A phenylalanine on the face of a ribosome-binding factor

The most distinctive residue of this site is a phenylalanine: a large, flat, greasy side chain on a strand of the target, with arginines on a helix nearby. The target is ribosome-binding factor A from Eubacteriales, a small protein that helps bacteria mature their small ribosomal subunit. The binder is a minibinder of 70 residues. Every structure and every outcome below is computed, not measured: the effects are read from predicted models of the complex, judged at the interface, and whether any of these designs really binds is unknown.

Target sequence: MPKTLRSGRLNEEIMREVSDIVKNGMKDPRISQMTSVLRAEVTRDLSFAKVYVSVYGDEAARKDTLEALVAARGYIRSELAKRLSLRRVPALIFVMDDSIEYAIHMSKLIDDVIQDDQHEEE

Starting binder sequence: DNDAVEELSAIALNMFYNGITSPEAIQRLADVVKSYSLDVQRKFLQMMQRQADEEPSIQRFRDRLARAIN

In silico complex, binder last:
């Protein structure tokens, strides 16, 4: 069962390394101070990793932090690839335990895709 | 190309898992996807279908997105 064994190891490594990047590799204090990585689940085709996070704070602080995480996903992915010594790792999906009030702020993330290339250099 | 398909899919999945599935949000993403080539559009919908195959709860979101694109 190569896929199942490989997925289990990759999940653990992604969780560990993303947790360290979030805590120690980010300049944004909303990310480094208020965010805990709980687990990671790589999709079957290995294209995406769901990174489950807990964010402390009131609703406004949680929204700000999730926006910052999603905006930084390319940077975090690049750091993850370096730490795992891989040319390519799964793209990151950040999943929070309370997403109802976040819906409005994710519209800004869509706008970032429209303005695209220059922000991928983070 | 494949990088664009992955990025669009990551945006779509971040929307889905965080409850950003209003008709307005879906239309905004659809409009962005439509600015890419037809090949990218088809590959994006195929990628979203692969995710829906693995997690059935994604299927309605993917179908709504496909209708907005087509």

The phenylalanine is target F48. In the starting model, binder helix 1 supplies S9 and L13 against it, and helix 3 supplies M47 and Q51. Further along helix 1, N14 and Y17 pack on target I93, while N14 and N18 hydrogen-bond to the backbone of the strand at L92, F94 and M96. Around this core lie charges: binder D3, E6 and E7 face target R73, R77 and R88, binder R50 pairs with target D45, and binder E55 pairs with target K50. Each trial changes the running best, which at first is this starting design.

The first trial combines E6A/S9D/E54L. Swap in all three and the binder ends up, by prediction, a much weaker binder. Before the change, E6 pairs with target R77 and R88, S9 packs on F48, and E54 packs on T43 and R44 and hydrogen-bonds to the backbone of R44. The variant has no reliable modelled pose, so its new contacts cannot be read. A likely factor is the lost charge at position 6 together with a charge placed against greasy F48, but the three are not separated. The starting design remains the running best.

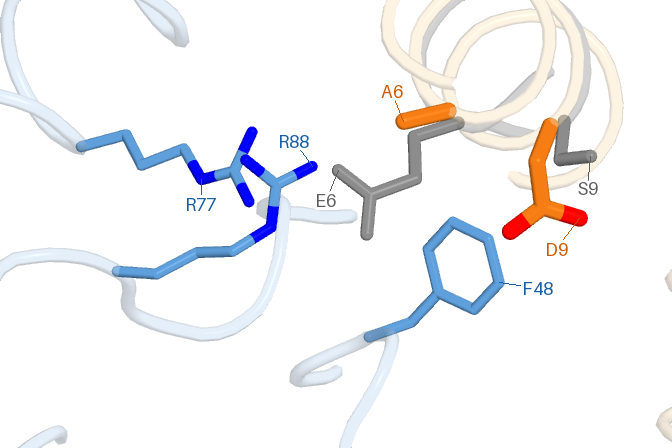
E6A and S9D near target F48, R77 and R88, with the old side chains gray, the new ones orange and the target's residues blue. Here and below, any dashes link polar atoms that lie close in one sampled model; the text goes by what most predictions agree on, which may be fewer bonds.

The second trial, again on the starting design, combines D3E/E6L/E7D. Introduced together, they are predicted to be an improvement for binding. At position 3 the salt bridge moves from target R88 to R77. At position 6 the bridges to R77 and R88 give way to a leucine packing on S47, F48 and A91. At position 7 the shorter acid still pairs with R73. Perhaps a greasy side chain suits the ground beside F48 while the neighboring acids still serve the arginines, though no single mutation can claim the gain. All three are carried forward.

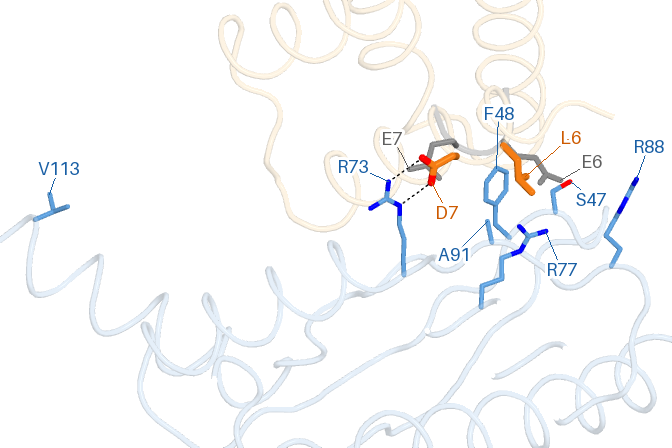
E6L and E7D with target S47, F48, R73, R77, R88, A91 and V113.

The next trial is D7G. Applied to the running best, it yields a much looser binder, according to the prediction. D7 makes a salt bridge with target R73; glycine has no side chain to offer and only grazes that arginine. The loss probably reflects the missing charge, and glycine may also loosen the helix. D7 stays.

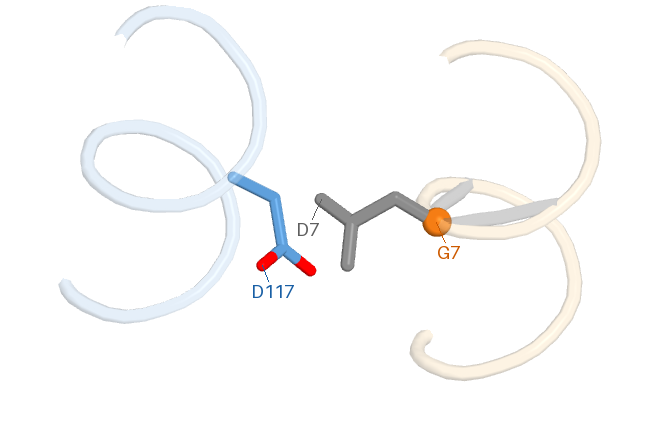
D7G, with target D117 drawn nearby.

Now S9A/A10I/N14L, three mutations on helix 1. If they are applied together, binding is predicted to go down sharply. S9 and A10 both pack on target F48, and N14 packs on V70 and I93 while hydrogen-bonding to the backbone of L92 and F94. The model cannot place the variant with confidence. Leucine cannot make N14's side-chain hydrogen bonds, and isoleucine is bulkier than alanine; either could contribute, and the trial doesn't say which. The running best is unchanged.

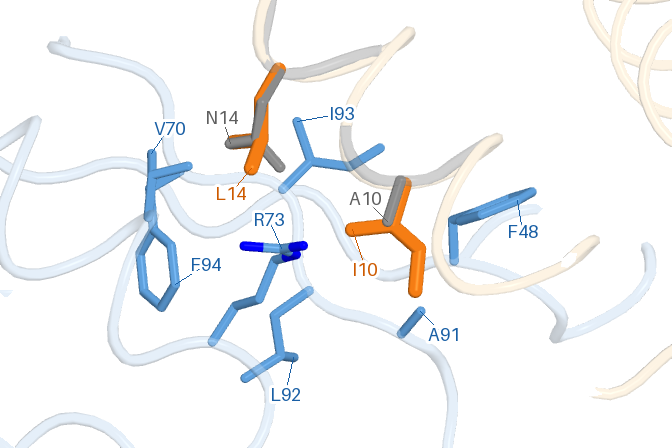
A10I and N14L with target F48, V70, R73, A91, L92, I93 and F94.

Next comes L13Y. Predicted outcome: a large loss of affinity. Leucine and tyrosine both pack on target F48 and I93, so the local contacts look preserved. Yet the whole pose shifts: Y17 leaves I93, R50 loses its salt bridge with D45, and Q51 leaves F48. A plausible reading is that the larger ring doesn't fit the space leucine fills. L13 stays.

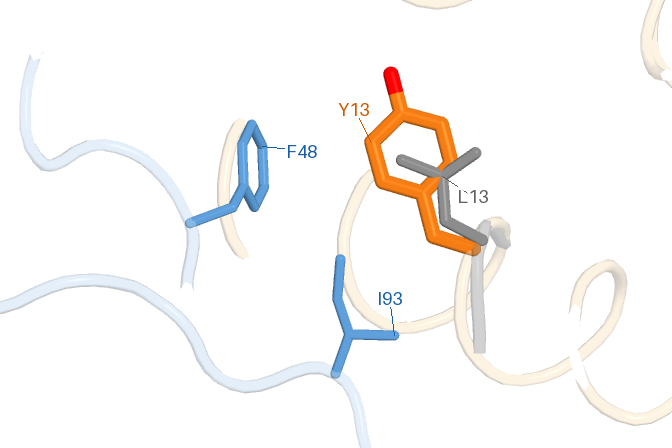
L13Y beside target F48 and I93.

The next trial turns to helix 3 with R50M. Swap it in and the binder ends up much weaker, the prediction says. R50 pairs with target D45, and methionine, being uncharged, cannot. No dependable pose exists for the variant, so the lost charge pair is the simplest inference, not an observation. R50 stays.

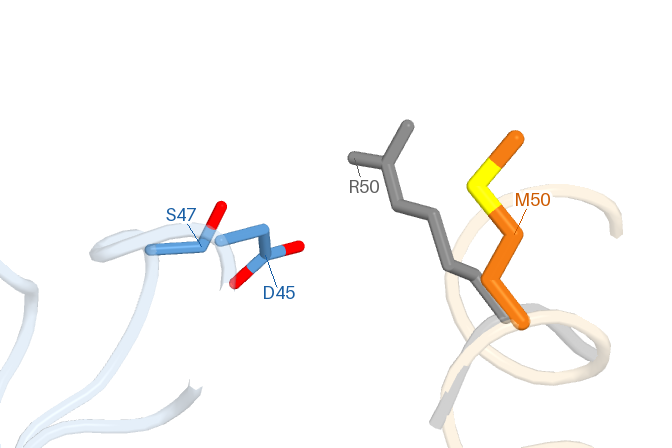
R50M with target D45 and S47.

Position 7 returns with D7V. Introduced into the running best, it is a severe predicted setback for binding. The salt bridge from D7 to target R73 has no equivalent in valine, which is greasy and uncharged. The variant's pose is too uncertain to read, but the result fits the glycine trial: R73 appears to want an acid. D7 stays.

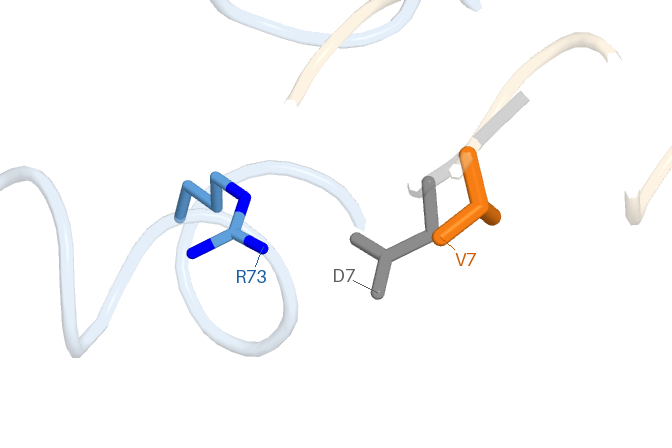
D7V facing target R73.

The following trial is E55D, in a loop. Applied to the running best, it yields a tighter binder in the prediction. The starting model had E55 paired with target K50, but in the running best that contact is already marginal, and D55 touches nothing steadily. The contacts do not explain the gain. E55D is carried forward.

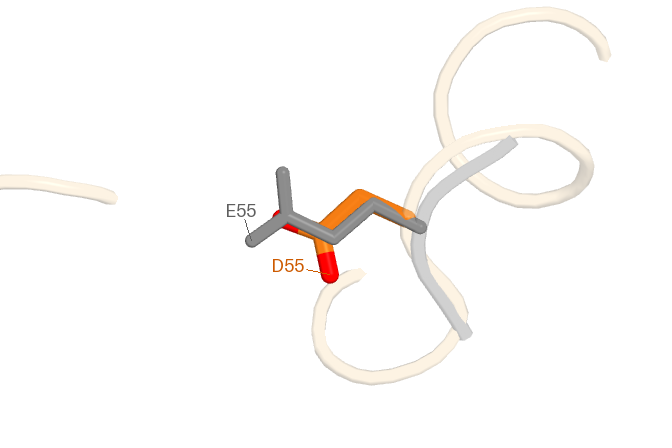
E55D in its loop, with no target residue close enough to be drawn.

Then L13F/R50P/Q51E, tried together. If they are applied, binding is predicted to drop steeply. L13 packs on target F48 and I93, R50 pairs with D45, and Q51 hydrogen-bonds to D45 and packs on F48. The variant's pose cannot be trusted. Proline is a poor fit inside a helix, and E51 would put a negative charge near the negative D45, so there are several possible culprits. The running best holds.

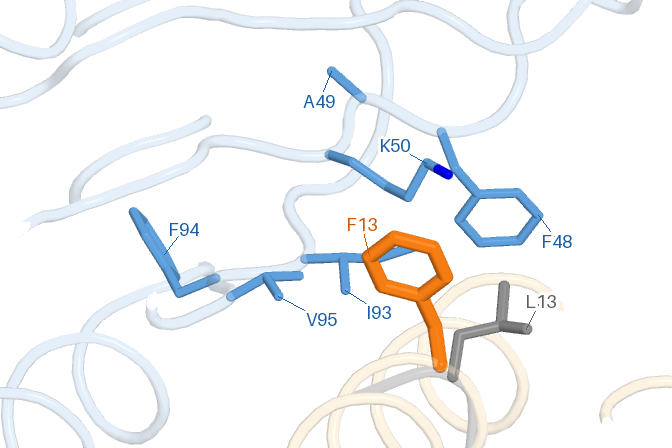
L13F with target F48, A49, K50, I93, F94 and V95.

The next set is I11A/Y17Q/N18I. Predicted outcome: a large loss of affinity. A11 gives up packing on target V113 and most of its contact with R73. Q17 keeps V95 but loses K50 and I93. I18 packs on L66 and V70 but gives up the hydrogen bond to the backbone of F94. The pose also shifts, and D7 loses its bridge to R73. Lost bulk and a lost hydrogen bond may both matter; the trial cannot rank them. None is kept.

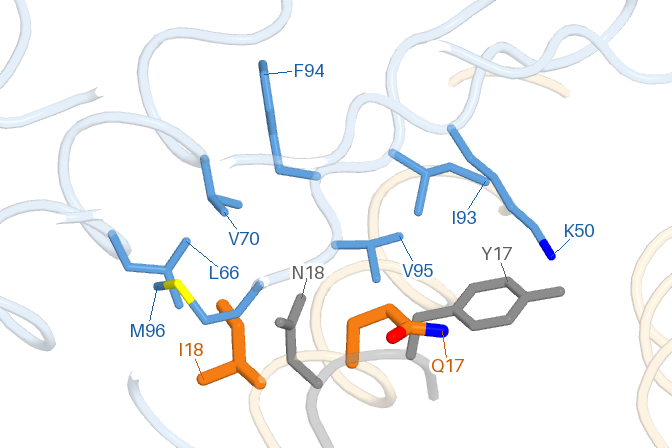
Y17Q and N18I with target K50, L66, V70, I93, F94, V95 and M96.

On helix 2, the trial is V32A. Swap it in and the binder is predicted to bind just like the running best. Valine packs on target V113, while the smaller alanine packs on I114 instead. One modest greasy contact replaces another, which may be why little changes. The mutation is not carried forward.

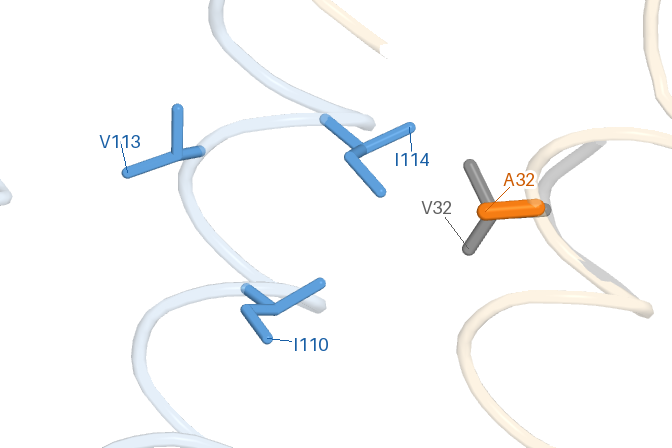
V32A near target I110, V113 and I114.

Back on helix 3, E54T is tried alone. Introduced into the running best, it is a predicted setback for binding, plain but not among the largest. E54 packs on target T43 and R44 and hydrogen-bonds to the backbone of R44; the shorter threonine only brushes R44. Lost reach and lost charge are the likely reasons. E54 stays.

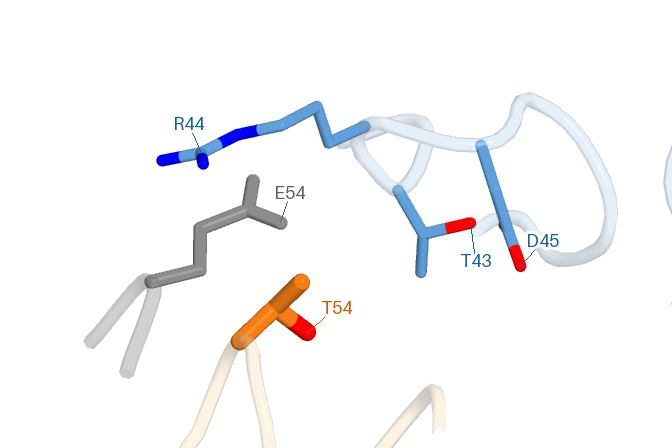
E54T with target T43, R44 and D45.

The next trial is N14T. Applied to the running best, it yields a tighter binder, by prediction. Threonine gives up the packing on target V70 and I93 and the hydrogen bond to the backbone of L92, but keeps the one to F94 and packs on F94 too. The pose shifts: A10 gains A91, while L6 loses A91, Y17 loses I93 and M47 loses S47. A small polar side chain evidently can serve here, but the contact list alone doesn't account for the gain. N14T is carried forward.

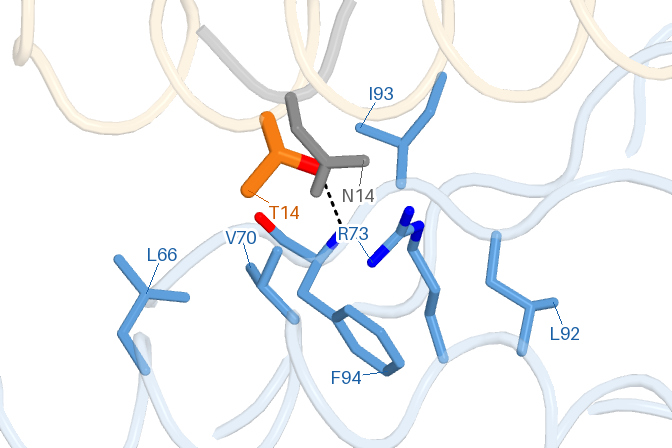
N14T with target L66, V70, R73, L92, I93 and F94.

Position 7 is tested again with D7N. If it is applied, binding is predicted to fall heavily. Asparagine is nearly the same size as aspartate and still hydrogen-bonds to target R73, but it carries no charge. The pose shifts, gaining contacts with V113 and M106 while T14 loses its hydrogen bond to F94. The missing charge is the likeliest root. D7 stays.

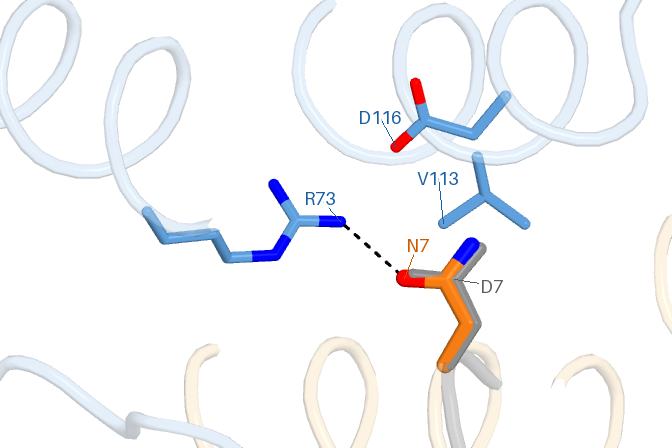
D7N with target R73, V113 and D116.

Three helix 1 mutations follow, E3A/L6S/I11L. Predicted outcome: a plain loss of affinity. A3 no longer reaches target R77, S6 merely grazes F48, R77 and A91 where leucine had packed on S47 and F48, and L11 makes only slight contact with V70 and R73. A lost charge and lost greasy surface could each contribute. The running best stands.

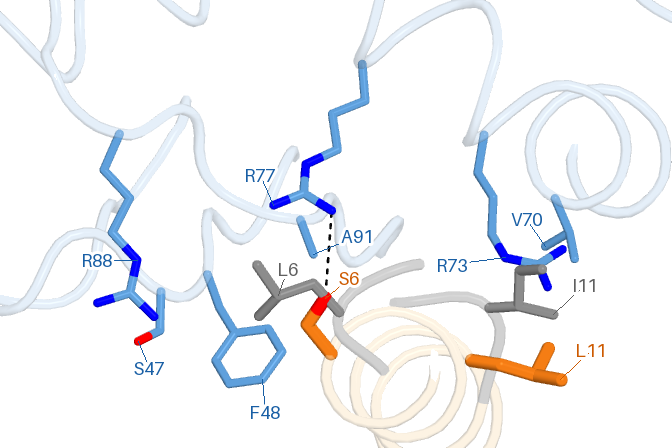
L6S and I11L with target S47, F48, V70, R73, R77, R88 and A91.

Position 14 comes up once more with T14L. Swap it in and the binder ends up much weaker in the prediction. Leucine recovers packing on target V70 and I93, but the hydrogen bond to the backbone of F94 disappears, and A10 and I11 lose contacts with A91 and R73 as the pose shifts. The polar link to F94 seems worth more than the added grease. T14 stays.

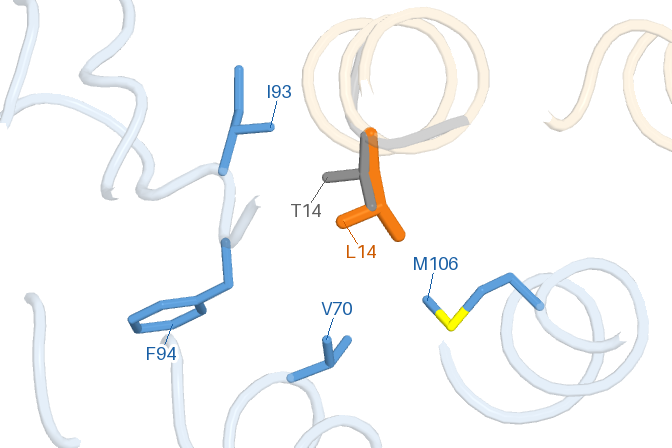
T14L with target V70, I93, F94 and M106.

Another trial combines S9L/I11Y/Q51L. Introduced together, they are a severe predicted setback for binding. L9 still packs on target F48 and Y11 packs on V70 and R73, but L51 loses steady contact, and L13 and M47 both come away from F48. Extra bulk may be pushing the helices out of place, though the three are not separated. None is kept.

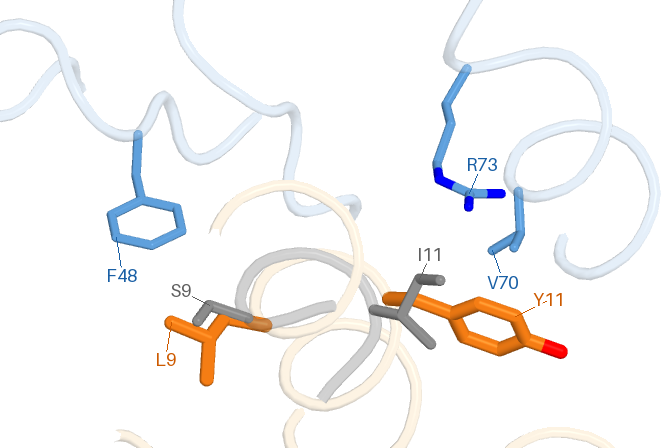
S9L and I11Y with target F48, V70 and R73.

The best design overall is therefore the start plus D3E, E6L, E7D, E55D and N14T, predicted to be a far stronger binder than the start.

Final binder sequence: DNEAVLDLSAIALTMFYNGITSPEAIQRLADVVKSYSLDVQRKFLQMMQRQADEDPSIQRFRDRLARAIN

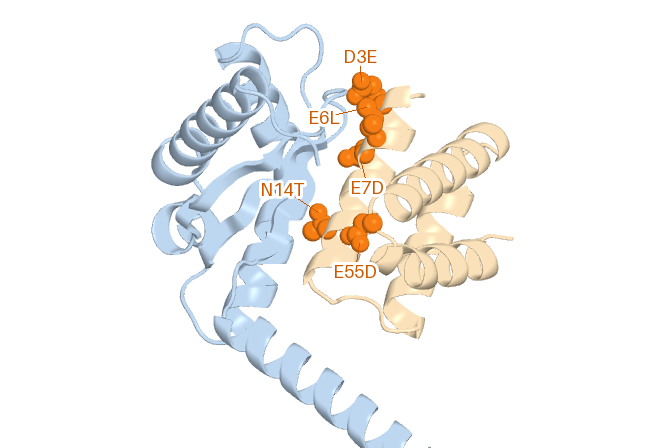
The whole final complex, target pale blue and binder pale orange, with the side chains that differ from the start as orange spheres.

What does this target want from a binder? The predictions favor a helix that is greasy toward F48 and acidic toward the arginines. Position 7 gives the clearest lesson: an acid facing R73, since glycine, valine and asparagine all fare far worse. Position 14 favors a small polar side chain that hydrogen-bonds to the backbone of F94, and leucine should be avoided there. Position 13 favors leucine against F48 and I93; tyrosine alone is costly, and phenylalanine fails only in company. Leucine at 6, an acid at 3 facing R77, serine at 9, isoleucine at 11, tyrosine at 17, asparagine at 18 and glutamine at 51 all belong to the favored design, but their replacements were tested only in groups, so their separate worth is unsettled. On helix 3, R50 and E54 are each favored over the single replacement tried, yet the final model no longer lists their contacts, so the reason is less certain. Position 32 tolerates trimming, and the benefit of aspartate at 55 remains unexplained. Above all, the predictions warn against giving up the charge that meets R73, and against adding bulk to a packed helix merely because the new side chain can still touch F48.